Scientist: An arginine stands out at this site, on a strand just past a loop that carries a glutamate. The target is a flavin reductase-like domain-containing protein from Hyphomicrobiales, and the binder is a nanobody, with each chain numbered sequentially.

The target sequence is: MPPDDVELRRVFGHFATGVAVVTAQSGEGRAGVTVNSFSSLSLKPPLVLFSLTRSLRSLPVFLEAGRIGINILAAGQRDISHRFATMGADKWADTPLSVGPHGAILIDDALAHLECERHEAVDGGDHVILICRVLDVRANPGDPLMFYRGGYLPESGGRGGSTLGRSADRVTRARS

The starting nanobody is: EVQLVESGGGLVQAGGSLRLSCVASGIIPDNDVLAWYRQPPGNERDWVATIKGSVINYADSVKGRFTVSRDNAKNTLYLQMNSLEPEDTATYYCWDLRRDIWGQGTLVTVSS

Structure prediction before any mutation:
Amino acid sequence: MPPDDVELRRVFGHFATGVAVVTAQSGEGRAGVTVNSFSSLSLKPPLVLFSLTRSLRSLPVFLEAGRIGINILAAGQRDISHRFATMGADKWADTPLSVGPHGAILIDDALAHLECERHEAVDGGDHVILICRVLDVRANPGDPLMFYRGGYLPESGGRGGSTLGRSADRVTRARS
Amino acid sequence: EVQLVESGGGLVQAGGSLRLSCVASGIIPDNDVLAWYRQPPGNERDWVATIKGSVINYADSVKGRFTVSRDNAKNTLYLQMNSLEPEDTATYYCWDLRRDIWGQGTLVTVSS
């Protein structure tokens, strides 16, 4: 009797996370996806990981990119999280973007930036685990954007103008 | 729709110089990111340099030899390539990050 997906996502959501947007560019195009699956992995060598659903249309961009950006979001960046979590035409249009000293696409004013190269792609069932070697990091002062039980943890405990605060699919969702 | 057109590629001997141009068919705001990439024969497209406003970044392999500049009056991005090496042989592309638009590329061949 395997647990159903809805119950799994509800239970997984009890592990509060930060929120990141992962970015990439290759000859296949550009990609940006909101994830809550970022984790540190190793200091020597410096490795991190995150996972992407195999159904992600931009997955080939991440698998071919020479550089991957990891943008750990600040508390004020819920709108950026929503843009890169949903399928939509204009997630890039009004997002403040830069490219870092190592060529990764970066989101301005994120709480932290990592510029990485892909190290390994590992089978994770309906996801792929991307293990990345860290080339450079920067952190800024501020509070993190946090995700808990399908919603953001704001200063007001609120679901600040977001329908996403009731959706369990925010815990596992990664779309381009 | 904005289009990007590269030019200035050609055959050059090692140690030589070339200047590439990328002309945009419309206005690209100064605060948007423009970039140069290159694709060596049989390989993937590699990042070379980016410019956003006054901020310019270079890949380690070209730092000190290549210079990016931008002429907003002409909607043109430049790549000045000095001290060219055979490993710089590639098709060079310009890229507009916000619009995800590439030029057609211009071939640079560096002979020994």
């Amino acid at each position: 009797m395997p647990p159903d997906d809805v119950e799994l996502r509800r239970v997984f959501g009890h592990f509060a996370t930060g929120v990141a947007v992962v970015t990439a560019q290759s000859g296949e195009g550009r990609a940006g996806v909101t994830v809550n699956s970022f984790s540190s992995l190793s200091l020597k060598p410096p490795l991190v990981l995150f996972s992407l659903t195999r159904s992600l249309r931009s997955l080939p961009v991440f698998l071919e990119a020479g550089r991957i950006g990891i943008n750990i979001l600040a508390a004020g960046q819920r709108d950026i999280s929503h843009r890169f979590a949903t399928m939509g035409a204009d997630k890039w249009a009004d997002t403040p973007l830069s490219v870092g000293p190592h060529g990764a696409i970066l989101i301005d004013d994120a709480l932290a930036h990592l510029e990485c190269e892909r190290h390994e792609a590992v089978d994770g069932g309906d996801h792929v685990i991307l293990i990345c070697r860290v080339l450079d990091v920067r952190a800024n002062p501020g509070d993190p954007l946090m995700f808990y039980r399908g919603g953001y943890l704001p200063e007001s405990g609120g679901r600040g103008g977001s329908t996403l605060g009731r959706s369990a699919d925010r815990v596992t969702r990664a779309r381009s | 729709e904005v289009q990007l057109v590269e030019s200035g590629g050609g055959l050059v001997q090692a140690g030589g110089s070339l200047r590439l141009s990328c002309v945009a068919s419309g206005i690209i705001p100064d605060n948007d990111v423009l970039a140069w990439y290159r694709q060596p024969p049989g390989n993937e497209r590699d990042w070379v340099a980016t410019i956003k406003g006054s901020v310019i970044n270079y890949a380690d392999s070209v730092k000190g030899r290549f210079t990016v500049s931008r002429d907003n009056a002409k909607n043109t991005l430049y790549l000045q390539m000095n001290s060219l090496e055979p490993e710089d042989t590639a098709t060079y592309y310009c890229w507009d990050l916000r619009r995800d638009i590439w030029g057609q590329g211009t071939l640079v061949t560096v002979s020994s």

Colleague: That arginine is the target's R30. Nearby lie a loop from W92 to P96 and a strand from L97 to G100. All structures and binding changes here are computed, reflecting how a model judges each variant's interface, and none is measured.

Scientist: What happens with the binder mutations N57P and Y58L in CDR2, plus D100Y in CDR3?

Colleague: Together they are predicted to impair binding severely. Originally, binder N57 hydrogen-bonds to the target's V99 backbone and lies against G100 and P101, Y58 grazes P101, and D100 rests on target R30. The variant has no reliable placement to compare. Proline cannot donate that hydrogen bond, but any of the three mutations could be responsible.

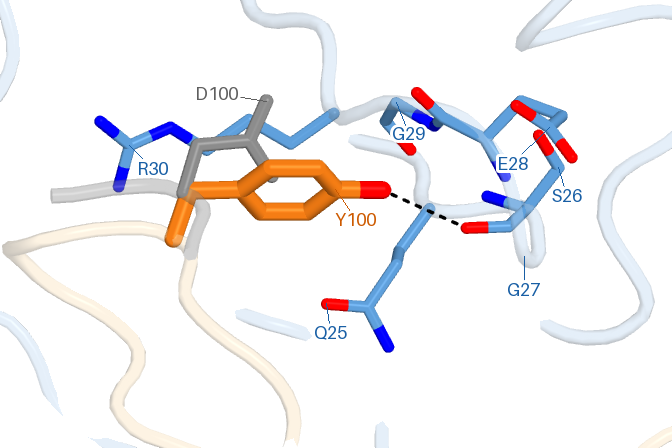
D100Y near target E28, G29 and R30, with the old side chain in gray, the new one in orange and target residues in blue. Throughout, dashed lines are the polar contacts of just the one model drawn; the text counts only contacts that most of the models share.

Scientist: And Y58F alone?

Colleague: Predicted binding is essentially unchanged, so the starting sequence remains the working design. Either ring only brushes target P101, suggesting that the hydroxyl contributes little. Binder D100 gains a hydrogen bond to the target's R30 backbone, without evident benefit.

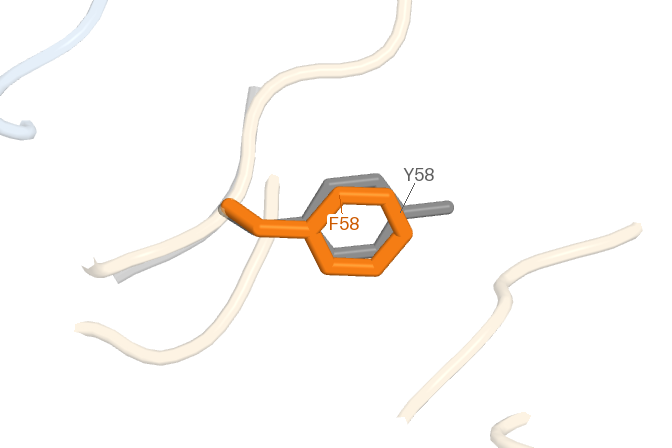
Y58F, with no target residue near enough to draw.

Scientist: What about L34M in CDR1?

Colleague: It is computed to be unfavorable and is dropped. Neither side chain keeps a steady hold on the target, so contacts don't explain the result. An effect on the nanobody's own packing is possible.

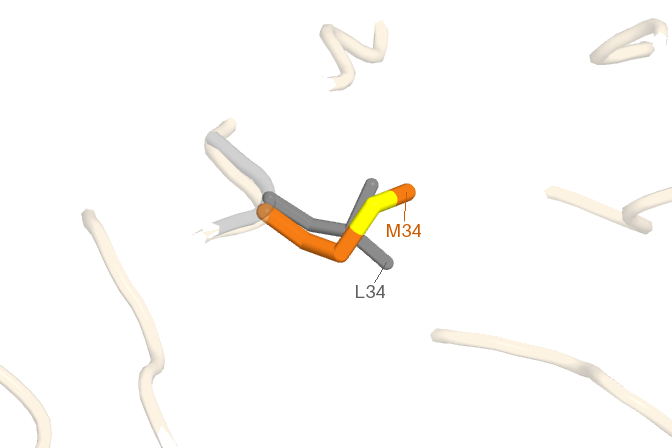
L34M, with no target residue within drawing range.

Scientist: How does T50H in CDR2 fare?

Colleague: Predicted binding is weaker. Like threonine, histidine sits against target V99, and it adds a hydrogen bond to that residue's backbone. However, binder N57 loses its own bond there, while D100 gains one to the target's R30 backbone. The larger ring may crowd this spot, merely trading one bond to V99 for another. Threonine stays.

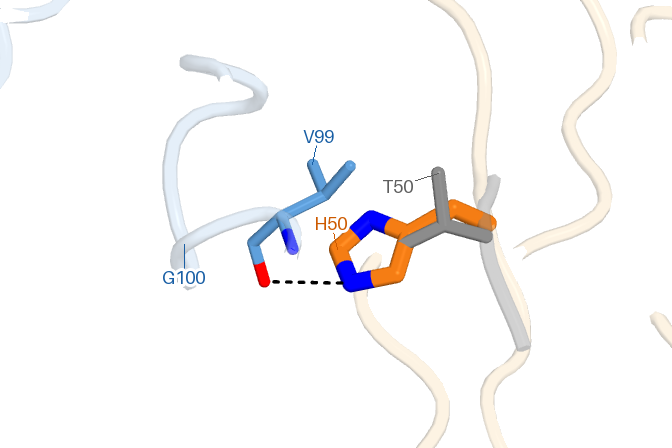
T50H beside target V99 and G100.

Scientist: What does L97G do in the binder's CDR3?

Colleague: It is disfavored by the calculation, so leucine stays. Glycine keeps the backbone hydrogen bond to target R30 but gives up packing against the target's L97 and I105. Binder V33 and W95 find new contacts, while Y37 loses target Q25 and R98 loses its backbone bond to R30. The leucine probably fills a hydrophobic patch and steadies its neighbors.

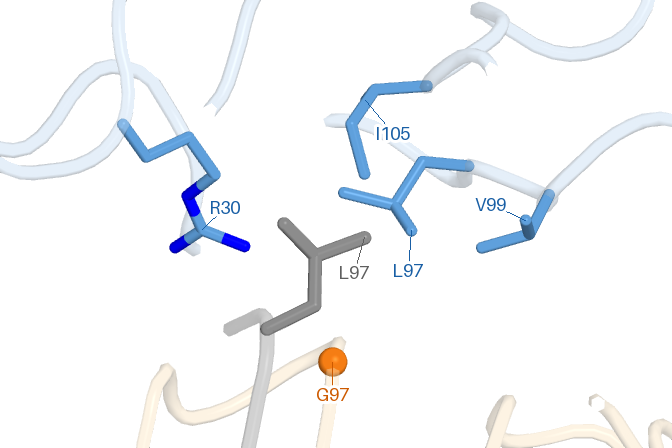
L97G with target R30, L97, V99 and I105.

Scientist: And T50G?

Colleague: That variant is more likely to bind, by the model, and becomes the working design. Threonine's contact with target V99 goes, and glycine makes no steady replacement, so added contact isn't the explanation. Given the histidine result, less bulk may let the surrounding residues settle better.

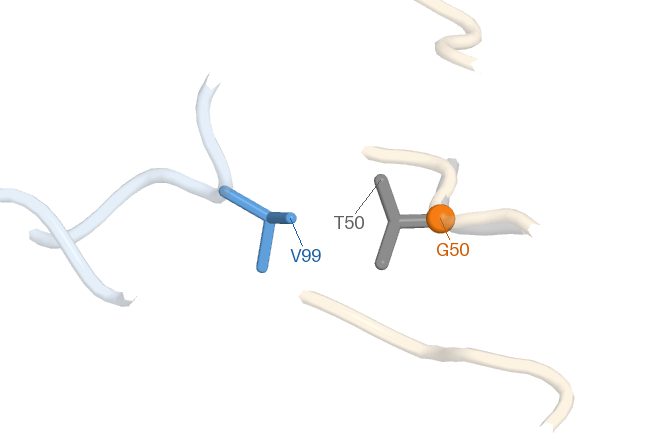
T50G next to target V99.

Scientist: What comes of R98W in CDR3?

Colleague: It is predicted to impair binding and isn't kept. Binder R98 hydrogen-bonds to the backbones of target W92, A93 and T95, and its own backbone bonds to R30. Tryptophan keeps the R30 and W92 bonds and lies against W92 and A93, but loses the other two bonds. Arginine's several donors seem better suited to a loop offering backbone carbonyls.

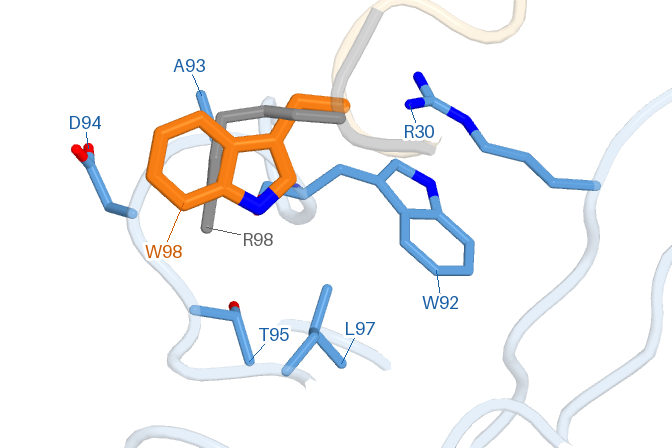
R98W with target R30, W92, A93 and T95.

Scientist: How about N57Y?

Colleague: Predicted binding is stronger, and the tyrosine joins G50 in the working design. Asparagine's hydrogen bond to the target's V99 backbone disappears, but the ring covers V99 as well as G100 and P101. Glycine and proline offer a compact surface for an aromatic face, which plausibly outweighs the lost bond.

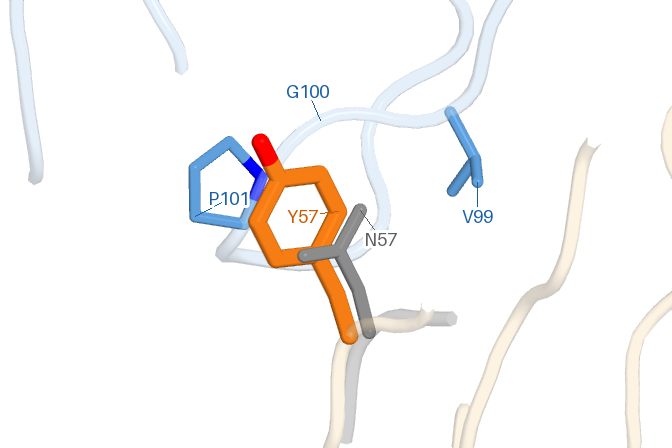
N57Y alongside target V99, G100 and P101.

Scientist: What if G50W, L97V and D100T come together?

Colleague: The variant is far less likely to bind, by the model, and is discarded. In the working design, binder G50 skims target V99, binder L97 meets target L97 and I105, and D100 forms a salt bridge with R30. No dependable pose emerges for the variant. Tryptophan could overfill position 50, though the shorter valine or the lost charge could also matter.

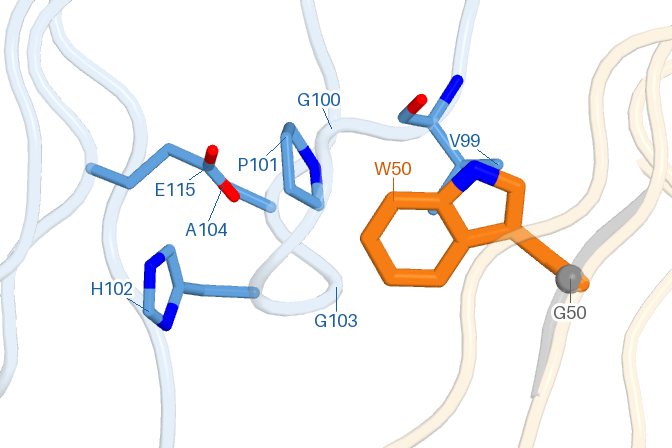
G50W laid onto the earlier design's pose, near target V99, G100, P101 and H102.

Scientist: And Y57H with R98L and D100Y?

Colleague: That combination is strongly disfavored by the calculation, so none of it carries forward. Histidine keeps target G100 and P101 but loses V99. Leucine retains the backbone bond to R30 but cannot bond to the W92 loop. Tyrosine replaces the R30 salt bridge with packing and backbone hydrogen bonds along target E28, G29 and R30. A close approach of like charges, binder E44 and target E64, also disappears. I suspect the lost arginine outweighs these gains, but it isn't isolated here.

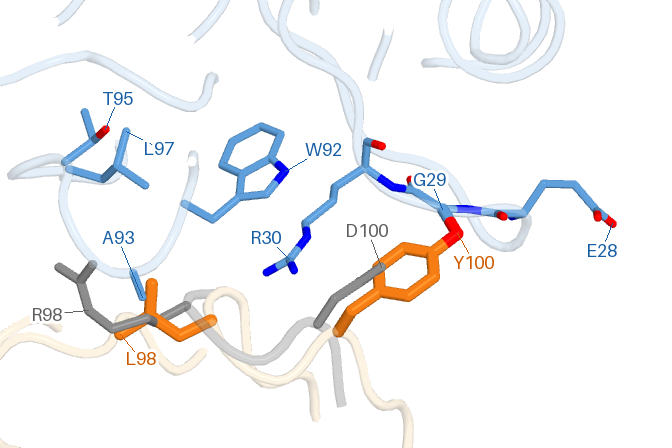
D100Y and R98L with target E28, G29, R30, W92, A93 and T95.

Scientist: What about G50T, S54D and Y57N, all in CDR2?

Colleague: Predicted binding is much weaker, and the working design stands. Threonine presses on target V99 again. Asparagine regains the V99 backbone bond but packs only against P101. Position 54 has no lasting target contact before or after. Two favorable mutations are undone at once, which may account for much of the drop.

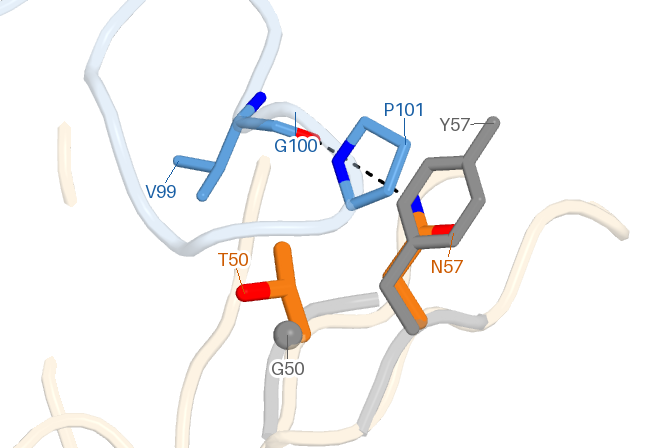
Y57N and G50T near target V99, G100 and P101.

Scientist: And G50T and Y57N with G53R instead?

Colleague: This is also computed to be highly unfavorable and is set aside. Threonine again meets target V99, while asparagine touches P101 without the backbone bond. Binder position 53 makes no steady contact as glycine or arginine. The shared reversions are the simplest explanation for both variants, although S54D and G53R may carry their own costs.

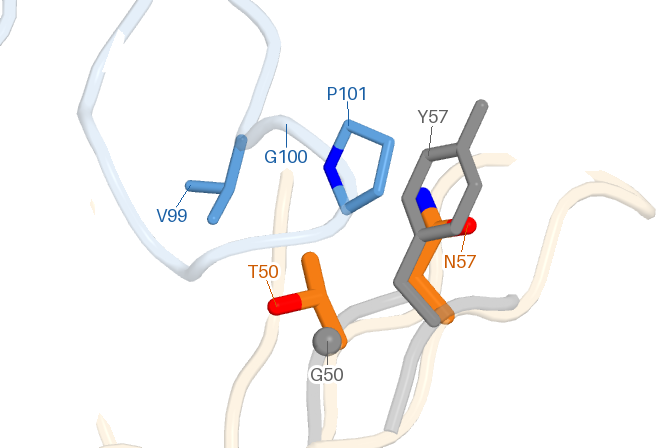
Y57N and G50T with target V99, G100 and P101.

Scientist: How do K52R and Y58D in CDR2 fare with D100E?

Colleague: They are predicted to impair binding greatly and aren't retained. Binder K52 normally hydrogen-bonds to target S98 and the L97 backbone, and forms a salt bridge with D108. The variant cannot be placed with confidence, so its contacts are unknown. K52R and D100E preserve charge but change reach, and Y58D swaps a ring beside target P101 for an acid. Their effects can't be separated.

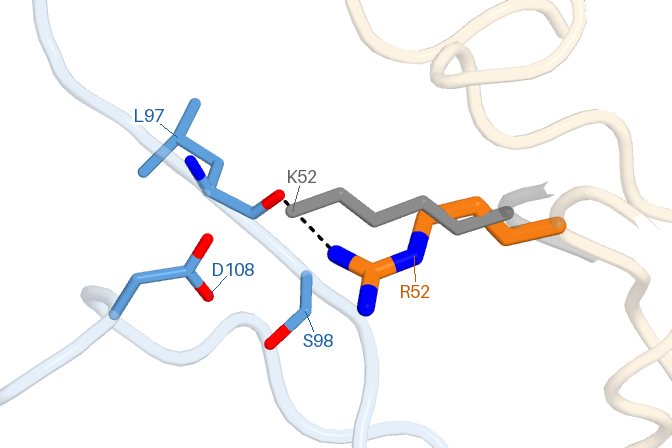
K52R with target L97, S98 and D108.

Scientist: What happens with G50S, I56K and D100N?

Colleague: The set is favored by the calculation and enters the working design. Serine rests against target V99 while remaining smaller than threonine. Position 56 in CDR2 has no steady target contact either way. Asparagine gives up the R30 salt bridge but stays against R30 and hydrogen-bonds to the target's E28 backbone, and binder W102 now reaches E28 too. A neutral amide may suit that acidic neighbor, though no single mutation can take the credit.

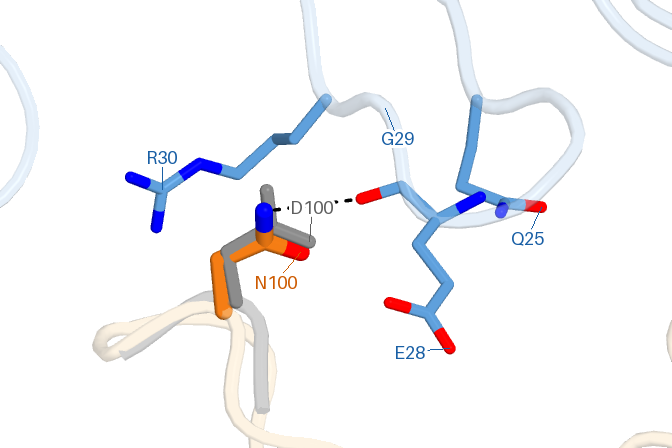
D100N among target Q25, E28, G29 and R30.

Scientist: And R98S?

Colleague: Predicted binding is far weaker, so arginine stays. Serine only grazes target R30 and W92, losing all the hydrogen bonds made at this position. Contacts shift nearby too: binder W95 moves from target I105 to R30, binder L97 loses its packing on R30, and the bond to target E28 passes from N100 to W102. The arginine appears to hold much of CDR3 in place.

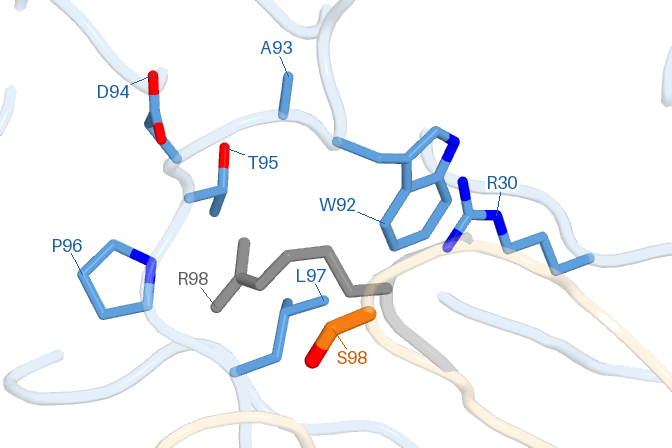
R98S with target R30, W92, A93 and T95.

Scientist: What about R98S together with Y57F and R99K?

Colleague: This variant is much less likely to bind, by the model, and is not adopted. Phenylalanine covers target G100 and P101 as tyrosine does, and binder position 99 in CDR3 only brushes R30 with either side chain. Serine again loses the hydrogen bonds, W95 and L97 of the binder shift as before, and K52 loses packing against target S98. R98S alone causes a large drop, so this says little about the other two.

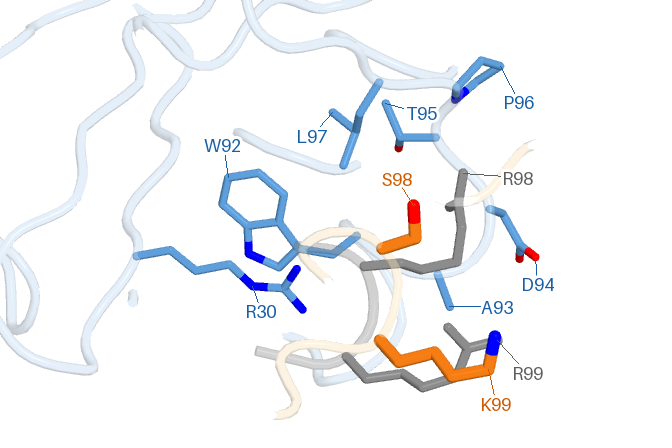
R98S and R99K near target R30, W92, A93 and T95.

Scientist: Which design comes out best overall?

Colleague: The one with T50S, I56K, N57Y and D100N relative to the start. Its predicted binding is much stronger, and its interface is modelled with confidence.

Its sequence is: EVQLVESGGGLVQAGGSLRLSCVASGIIPDNDVLAWYRQPPGNERDWVASIKGSVKYYADSVKGRFTVSRDNAKNTLYLQMNSLEPEDTATYYCWDLRRNIWGQGTLVTVSS

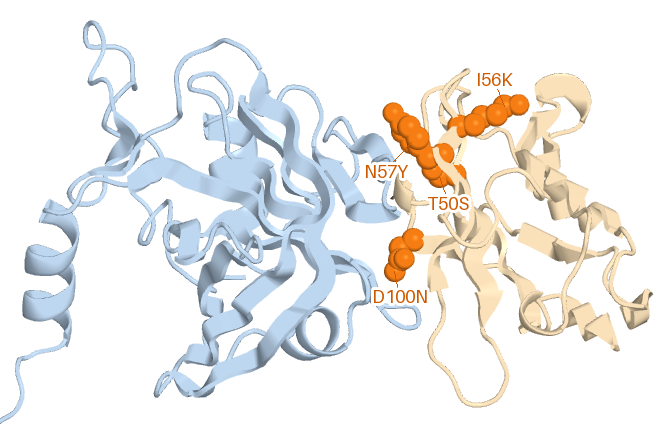
The whole final complex, with the target in pale blue, the binder in pale orange and side chains that differ from the start as orange spheres.

Scientist: So what does this target want from a binder?

Colleague: In CDR3, the predictions favor arginine at 98 to bond with the backbone of the target's W92 loop, and leucine at 97 against target L97 and I105. In CDR2, they favor a small residue at 50, glycine or serine, beside target V99, and tyrosine at 57 over G100 and P101. Asparagine at 100 fits near target E28 and R30, though its support comes from a combined variant.

The favored designs also keep binder K52 paired with target D108, V33 and W47 against V99, and Y37, W95 and W102 around Q25, although none of these is varied alone. The predictions argue against bulk at 50, stripping the side chain from 97, methionine at 34 and, above all, giving up the binder's R98.